The target was a bacterial S23 ribosomal protein.

Target sequence: MALDSAMIIFELSKKFPVEERYSLTDQIRRSSRSVCANLAEAWRKRRYEAAFIAKLNDCEAEAAETQTWIEFAVKCSYMDIQVGREVYGTYNQVLTGFVNMINNPSPWLMKHQIYPINLPN

Starting minibinder sequence: MDKEENKKLKKIILDDLDSYYIAMIVEKMIDEHNETGSKNIDAIEEKMKKKYTKKDFKKKIEDFFK

Co-folded model of the target and the binder:
Amino acid sequence: MALDSAMIIFELSKKFPVEERYSLTDQIRRSSRSVCANLAEAWRKRRYEAAFIAKLNDCEAEAAETQTWIEFAVKCSYMDIQVGREVYGTYNQVLTGFVNMINNPSPWLMKHQIYPINLPN
Amino acid sequence: MDKEENKKLKKIILDDLDSYYIAMIVEKMIDEHNETGSKNIDAIEEKMKKKYTKKDFKKKIEDFFK
């Protein structure tokens, strides 16, 4: 789950060298939290298919960025390789979920409402 | 350990608790949809919100930052 993973990354990044505090540590924490924020925003915009998909694309981009930072942390020996594999694998599952919704958004959209949508997002 | 960073993250999540709760619920719904093949997304949402309440979610966040 994206939130659990962001919290795990926060704990893991506490052990990153102080030199990375305003670089890798800041970036991985920000990108992992952004996955969650963008997913909530996508859900709130699901009346509009294009807006829903656009926010899911943002979720996908932030998840992939987080995976890049995980790889960096492992290769720099800031993170244990087994732990890195587990967190990376969680983001693969998260990414698959986003891609499936992007490819088949109709069940997730509020188009199942009987009444017309009156408010723009 | 950065106590200020803990305080900052706790504040970010708790100030927008509904958003982070929604994100968690949507991920549970994706898992349920994929596992069951159910096309009734409204029923899945209701089931997940009963199983994973916002009260329990808030407690989980608060406990994490103790």

All structures and binding outcomes described here were predicted by computer, and none was measured.

The first candidate introduced Lys39Asp into the binder, and predicted binding improved. In its binder loop, Lys39 had made no lasting contact with the target, whereas Asp39 rested against target Pro107. The shorter side chain may have settled more easily there, though no new salt bridge appeared to explain a benefit from reversing the charge. This candidate became the parent sequence, the design on which further replacements were made and against which they were judged.

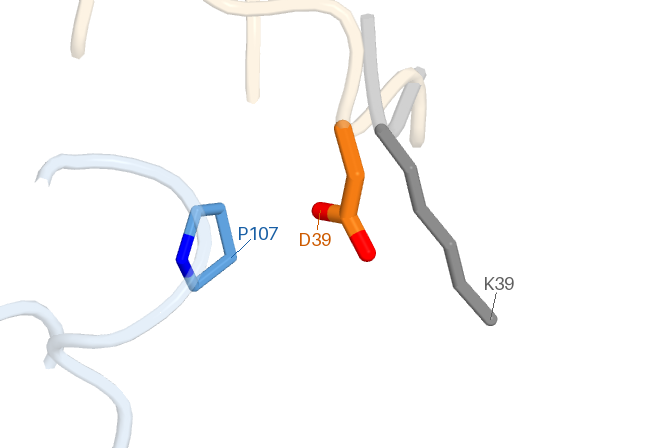
Lys39Asp beside target Pro107, with the old side chain in gray, the new one in orange and the target residue in blue. The close-ups each come from a single predicted structure, whose polar contacts are dashed; the text follows the consensus of the predictions, so the two can differ.

The next candidate, Glu5Gln with Val26Ser, was a predicted regression from the parent sequence. In the binder's first helix, Gln5 still touched target Phe10, but the salt bridge to target Arg29 became a hydrogen bond. In the second helix, Ser26 put a small polar group against target Leu39 and Trp43, where valine had offered a hydrophobic surface. Binder Ala23 also lost target Leu39, while binder Ile22 gained target Arg44. Either replacement could have been responsible, and neither was kept.

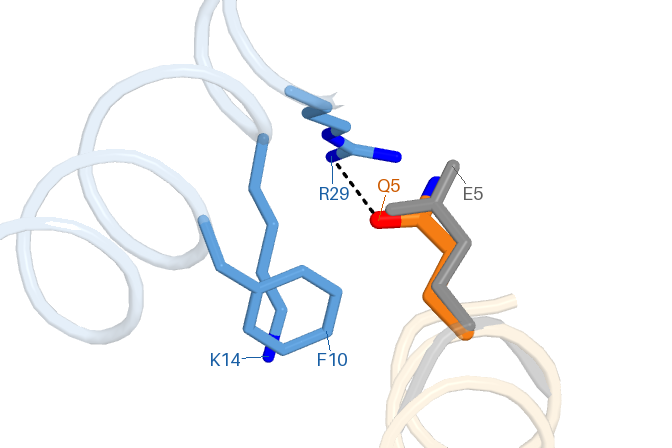
Glu5Gln with target Phe10, Lys14 and Arg29.

Ala23Lys was expected to weaken binding greatly. Ala23, in the binder's second helix, had tucked its methyl group against target Cys36 and Leu39. With lysine there, the binder could no longer be placed reliably on the target. A long, charged side chain probably fitted poorly into such a close, nonpolar contact, and alanine stayed.

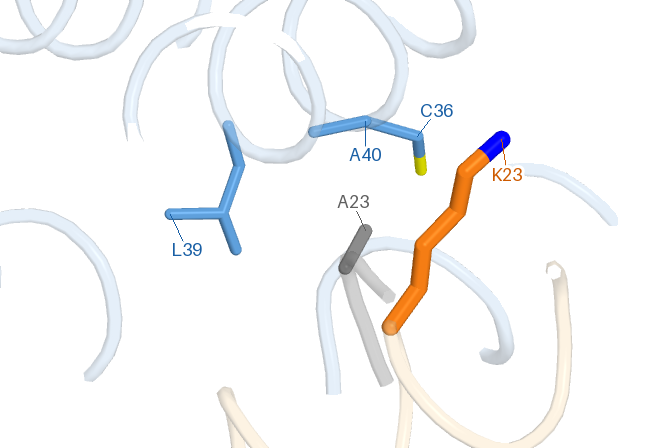
Ala23Lys with target Cys36, Leu39 and Ala40.

Grafting Glu45Phe onto the parent sequence left its modelled grip on the target about the same. From the binder's third helix, both glutamate and phenylalanine lay against target Trp43, and binder Ile41 now reached that tryptophan too. Aromatic rings often pair well, but this one brought no clear advantage and was not retained.

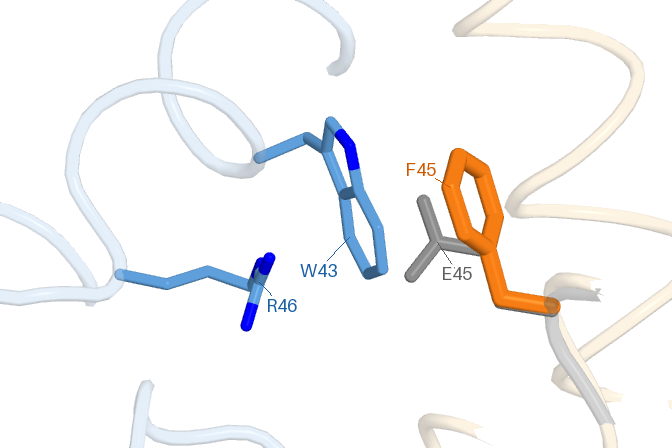
Glu45Phe with target Trp43 and Arg46.

Together, Ile13Leu and Ile30Met rendered the binder more potent in the prediction. In the first helix, Ile13 had lacked a steady partner, but Leu13 reached target Met7. In the second, Met30 kept isoleucine's contacts with target Gly97, Met101 and Trp108 and added target Phe98. Binder Leu9 also gained target Met7, while binder Phe65 lost target Phe10. Both new side chains remained hydrophobic but lacked isoleucine's branch near the backbone, which may have helped them fit the surface. Their contributions could not be separated, and both entered the parent sequence.

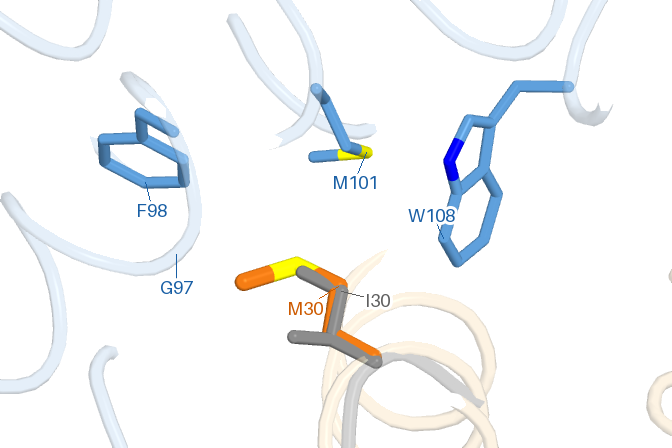
Ile30Met with target Gly97, Phe98, Met101 and Trp108.

For Ala23Arg with Glu27Arg, the computed verdict was strongly unfavorable. Along the binder's second helix, Ala23 had sat against target Cys36 and Leu39, and Glu27 had hydrogen-bonded to the backbone of target Met1 and Ala2. The candidate had no dependable bound arrangement. Arginine was plausibly too large at position 23, and at position 27 it could not accept hydrogen bonds as glutamate could. The share of each was unknown, and the pair was dropped.

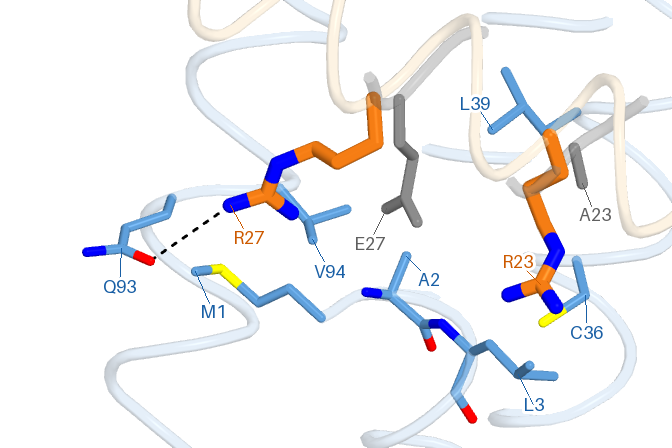
Ala23Arg and Glu27Arg with target residues including Met1, Ala2, Cys36 and Leu39.

When Ala23Met was introduced into the binder, predicted binding weakened. Methionine kept target Cys36 and Leu39 and also reached target Leu3 and Ala40, but neighboring binder Ile22 lost its own contact with that alanine. Touching more residues evidently did not mean fitting better. Since even a hydrophobic replacement fared poorly, limited space seemed the likeliest problem, perhaps compounded by charge in the lysine and arginine candidates. The parent sequence kept Ala23.

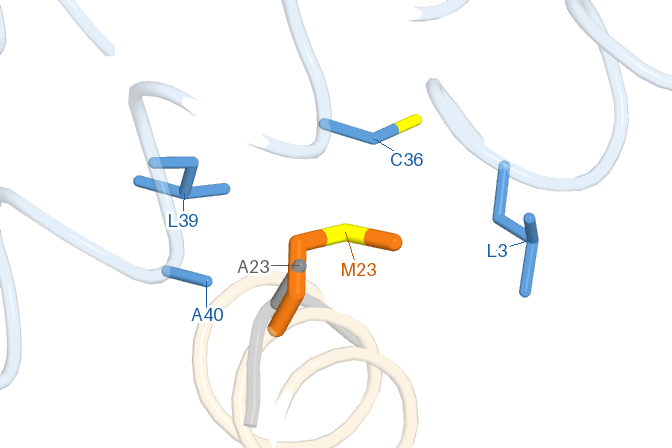
Ala23Met with target Leu3, Cys36, Leu39 and Ala40.

The candidate carrying Ser19Lys and His33Phe showed essentially no predicted change from the parent sequence. Early in the binder's second helix, Lys19 traded serine's hydrogen bond to target Arg44 for packing against target Ala37 and Ala40. Farther along, Phe33 kept histidine's contact with target Trp108 and added target Pro107. However, binder Ile22 lost target Ala40 and binder Asp39 lost target Pro107, so the new side chains may simply have taken over existing contacts. Neither was carried forward.

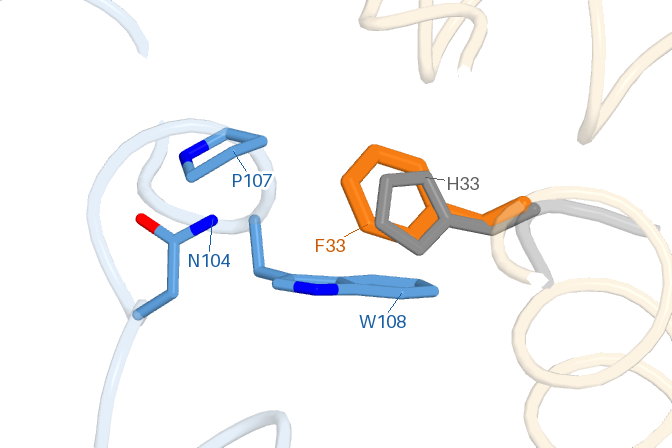
His33Phe with target Asn104, Pro107 and Trp108.

Leu9Tyr was expected to improve binding substantially. In the binder's first helix, leucine had touched target Met7 and Phe10. Tyrosine lay against target Phe10 and Arg33 and formed a hydrogen bond to the backbone of target Ala6. Binder Ile12 and Tyr20 also gained target Arg33, and Tyr20 reached target Leu3, although binder Asn6 lost target Phe10 and binder Met30 lost target Phe98. A flat ring tipped with a hydroxyl can pack and hydrogen-bond at once, which may have seated this helix more firmly. Tyr9 joined the parent sequence.

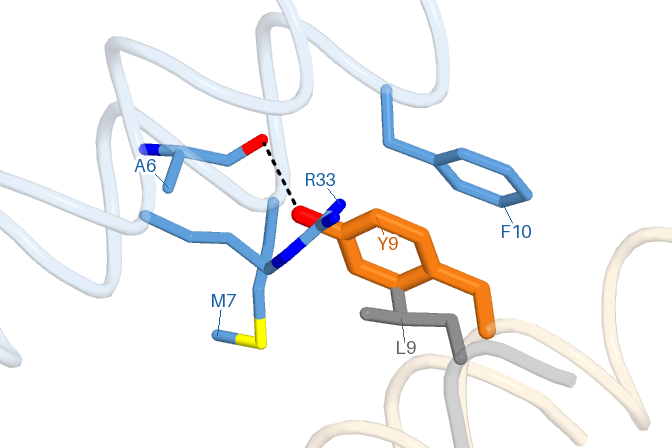
Leu9Tyr with target Ala6, Met7, Phe10 and Arg33.

Placing Phe65Leu in this new parent sequence left its computed hold on the target roughly unchanged. In the binder's fourth helix, phenylalanine had contacted target Met7 and Phe10, whereas leucine contacted Phe10 and Glu11. Binder Tyr9 and Ile61 picked up target Met7, and binder Phe64 picked up target Phe10, while binder Leu13 and Ile61 lost target Met7 and Leu3, respectively. The hydrophobic cluster apparently rearranged to absorb the change. Phe65 was retained.

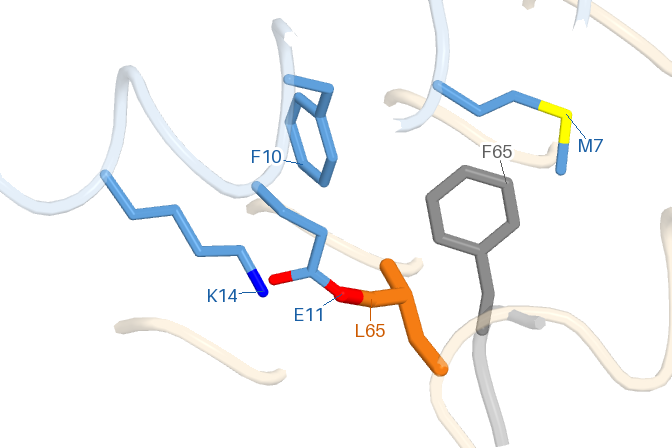
Phe65Leu with target Met7, Phe10, Glu11 and Lys14.

Ile22Thr made the binder neither appreciably more nor less potent, as modelled. From the second helix, threonine met target Ala40 and Trp43 just as isoleucine had. Both residues branch close to the backbone, and that shared shape may have preserved enough packing despite the added hydroxyl. The parent sequence kept Ile22.

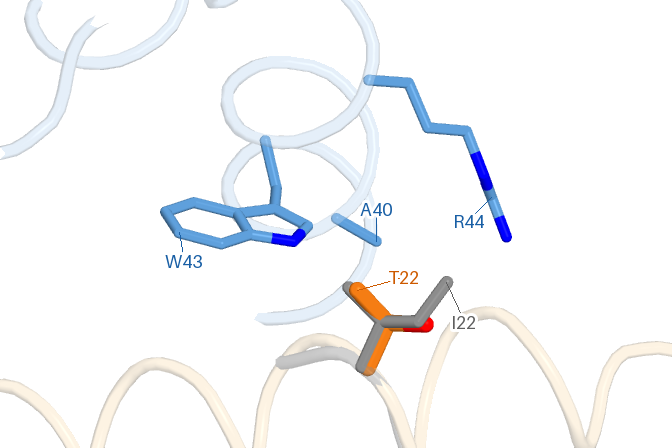
Ile22Thr with target Ala40, Trp43 and Arg44.

The prediction for Asp18Tyr with Met29Phe was highly unfavorable. Both positions lay in the binder's second helix, where Asp18 had only grazed target Arg44 and Met29 had nestled against target Trp43 and Trp108. No trustworthy placement emerged for the candidate, so there were no new contacts to inspect. A rigid ring may have fitted the tryptophans less well than flexible methionine, but the tyrosine could also have been at fault. Both were discarded.

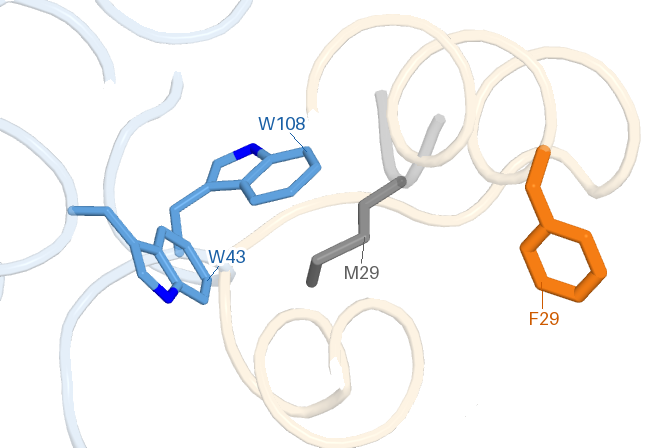
Met29Phe laid onto the parent sequence's pose, with target Trp43 and Trp108.

With Asn6Glu introduced into the binder, predicted binding stayed about the same. In the first helix, asparagine's hydrogen bond to target Lys14 gave way to a salt bridge, with packing against that lysine and target Phe10. Binder Glu5 gained a salt bridge to target Arg21, while binder Ile61 and Phe65 lost target Leu3 and Met7, respectively. Glu6 also sat close to target Glu11, so repulsion between like charges, along with the lost packing, may have cancelled the gains. The replacement was not adopted.

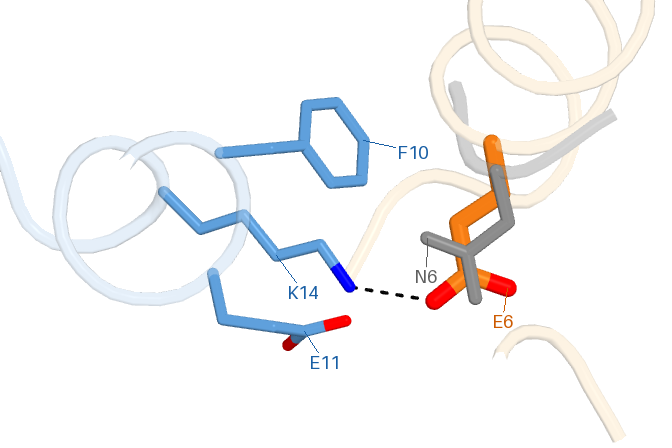
Asn6Glu with target Phe10, Glu11 and Lys14.

The candidate combining Glu27Trp and Ile41Trp was a large computed step back from the parent sequence. In the binder's second helix, Trp27 touched target Met1, Leu39, Val94 and Phe98 but gave up glutamate's hydrogen bonds to the backbone of target Met1 and Ala2. In the third, Trp41 kept target Pro107 and Trp108 and added a hydrogen bond to the proline's backbone. Elsewhere, binder Tyr9 lost its bond to target Ala6, and binder Met29 and His33 lost target Trp108. These scattered losses suggested that the added bulk shifted the binder, though neither tryptophan could be singled out. Both were rejected.

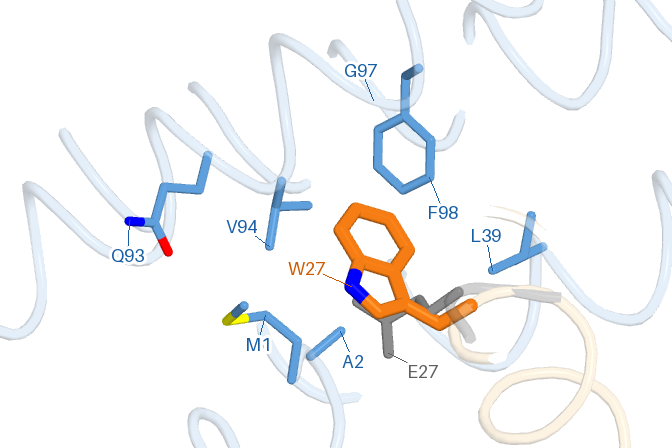
Glu27Trp with target residues including Met1, Ala2, Leu39, Val94 and Phe98.

Val26Lys was expected to weaken binding severely. From the middle of the binder's second helix, lysine touched target Leu39 and Trp43 as valine had, so the contacts alone did not explain the result. The likely cost was stripping water from a charged group in a hydrophobic site. That reading also fitted the earlier candidate with polar Ser26, although it had carried another replacement. Val26 stayed.

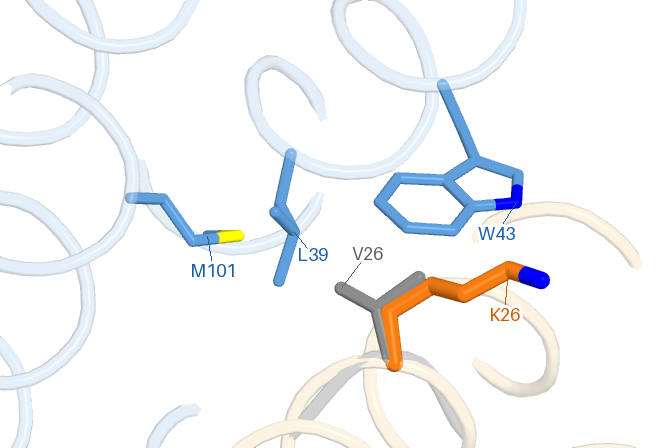
Val26Lys with target Leu39, Trp43 and Met101.

Grafting Tyr9Phe onto the parent sequence loosened its predicted grip. The ring, in the binder's first helix, still met target Phe10 and Arg33 and now touched target Met7, but without the hydroxyl the bond to target Ala6 vanished. Binder Ile12 and Tyr20 lost target Arg33, and binder Leu13 lost target Met7. As both leucine and phenylalanine fell short of tyrosine, the hydroxyl probably supplied part of its advantage. Tyr9 was kept.

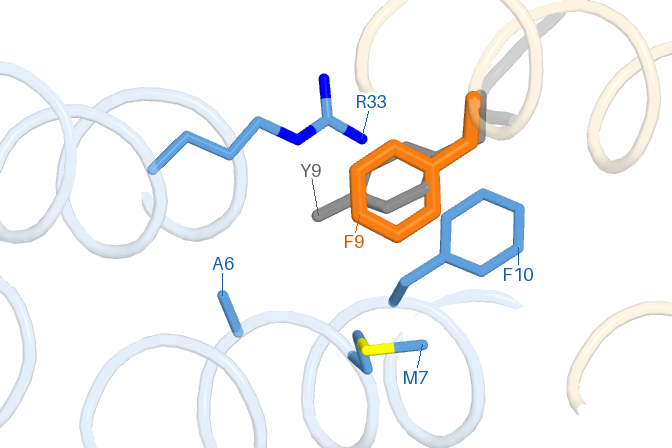
Tyr9Phe with target Ala6, Met7, Phe10 and Arg33.

The best design overall carried Leu9Tyr, Ile13Leu, Ile30Met and Lys39Asp. It was predicted to bind far better than the starting sequence, with a confidently modelled interface.

Final sequence: MDKEENKKYKKILLDDLDSYYIAMIVEKMMDEHNETGSDNIDAIEEKMKKKYTKKDFKKKIEDFFK

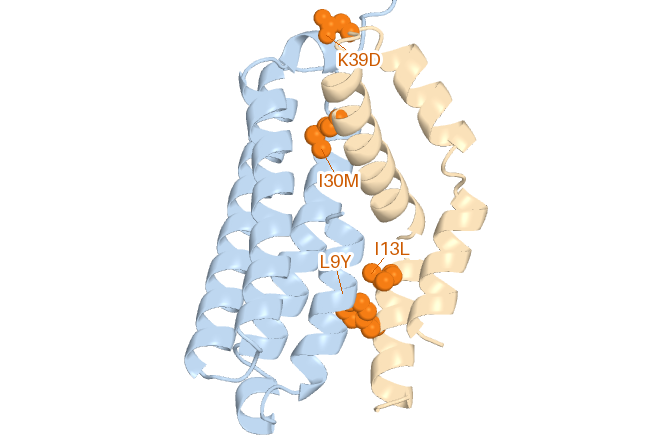
The whole final complex, with the target in pale blue, the binder in pale orange and the side chains that differ from the start as orange spheres.

Taken together, the predictions favored a binder whose second helix fitted closely along the target, with a very small residue, Ala23, against target Cys36 and Leu39 and a compact hydrophobic one, Val26, against target Leu39 and Trp43. In the first helix they favored tyrosine at position 9, its ring against target Phe10 and Arg33 and its hydroxyl reaching the backbone of target Ala6. They also preferred binder Asp39 beside target Pro107 and, as a pair, binder Leu13 and Met30 on the hydrophobic surfaces around target Met7 and Met101. Binder Glu5, Glu27 and Met29 seemed worth keeping for their salt bridge, backbone hydrogen bonds and tryptophan packing, respectively, although none was replaced alone. Binder positions 6, 22, 45 and 65, and 19 with 33, tolerated the replacements tried without benefiting. The predictions argued against bulk at binder position 23, charge and perhaps polarity at 26, removal of the hydroxyl at 9, and large side chains that gained contacts at the expense of established ones.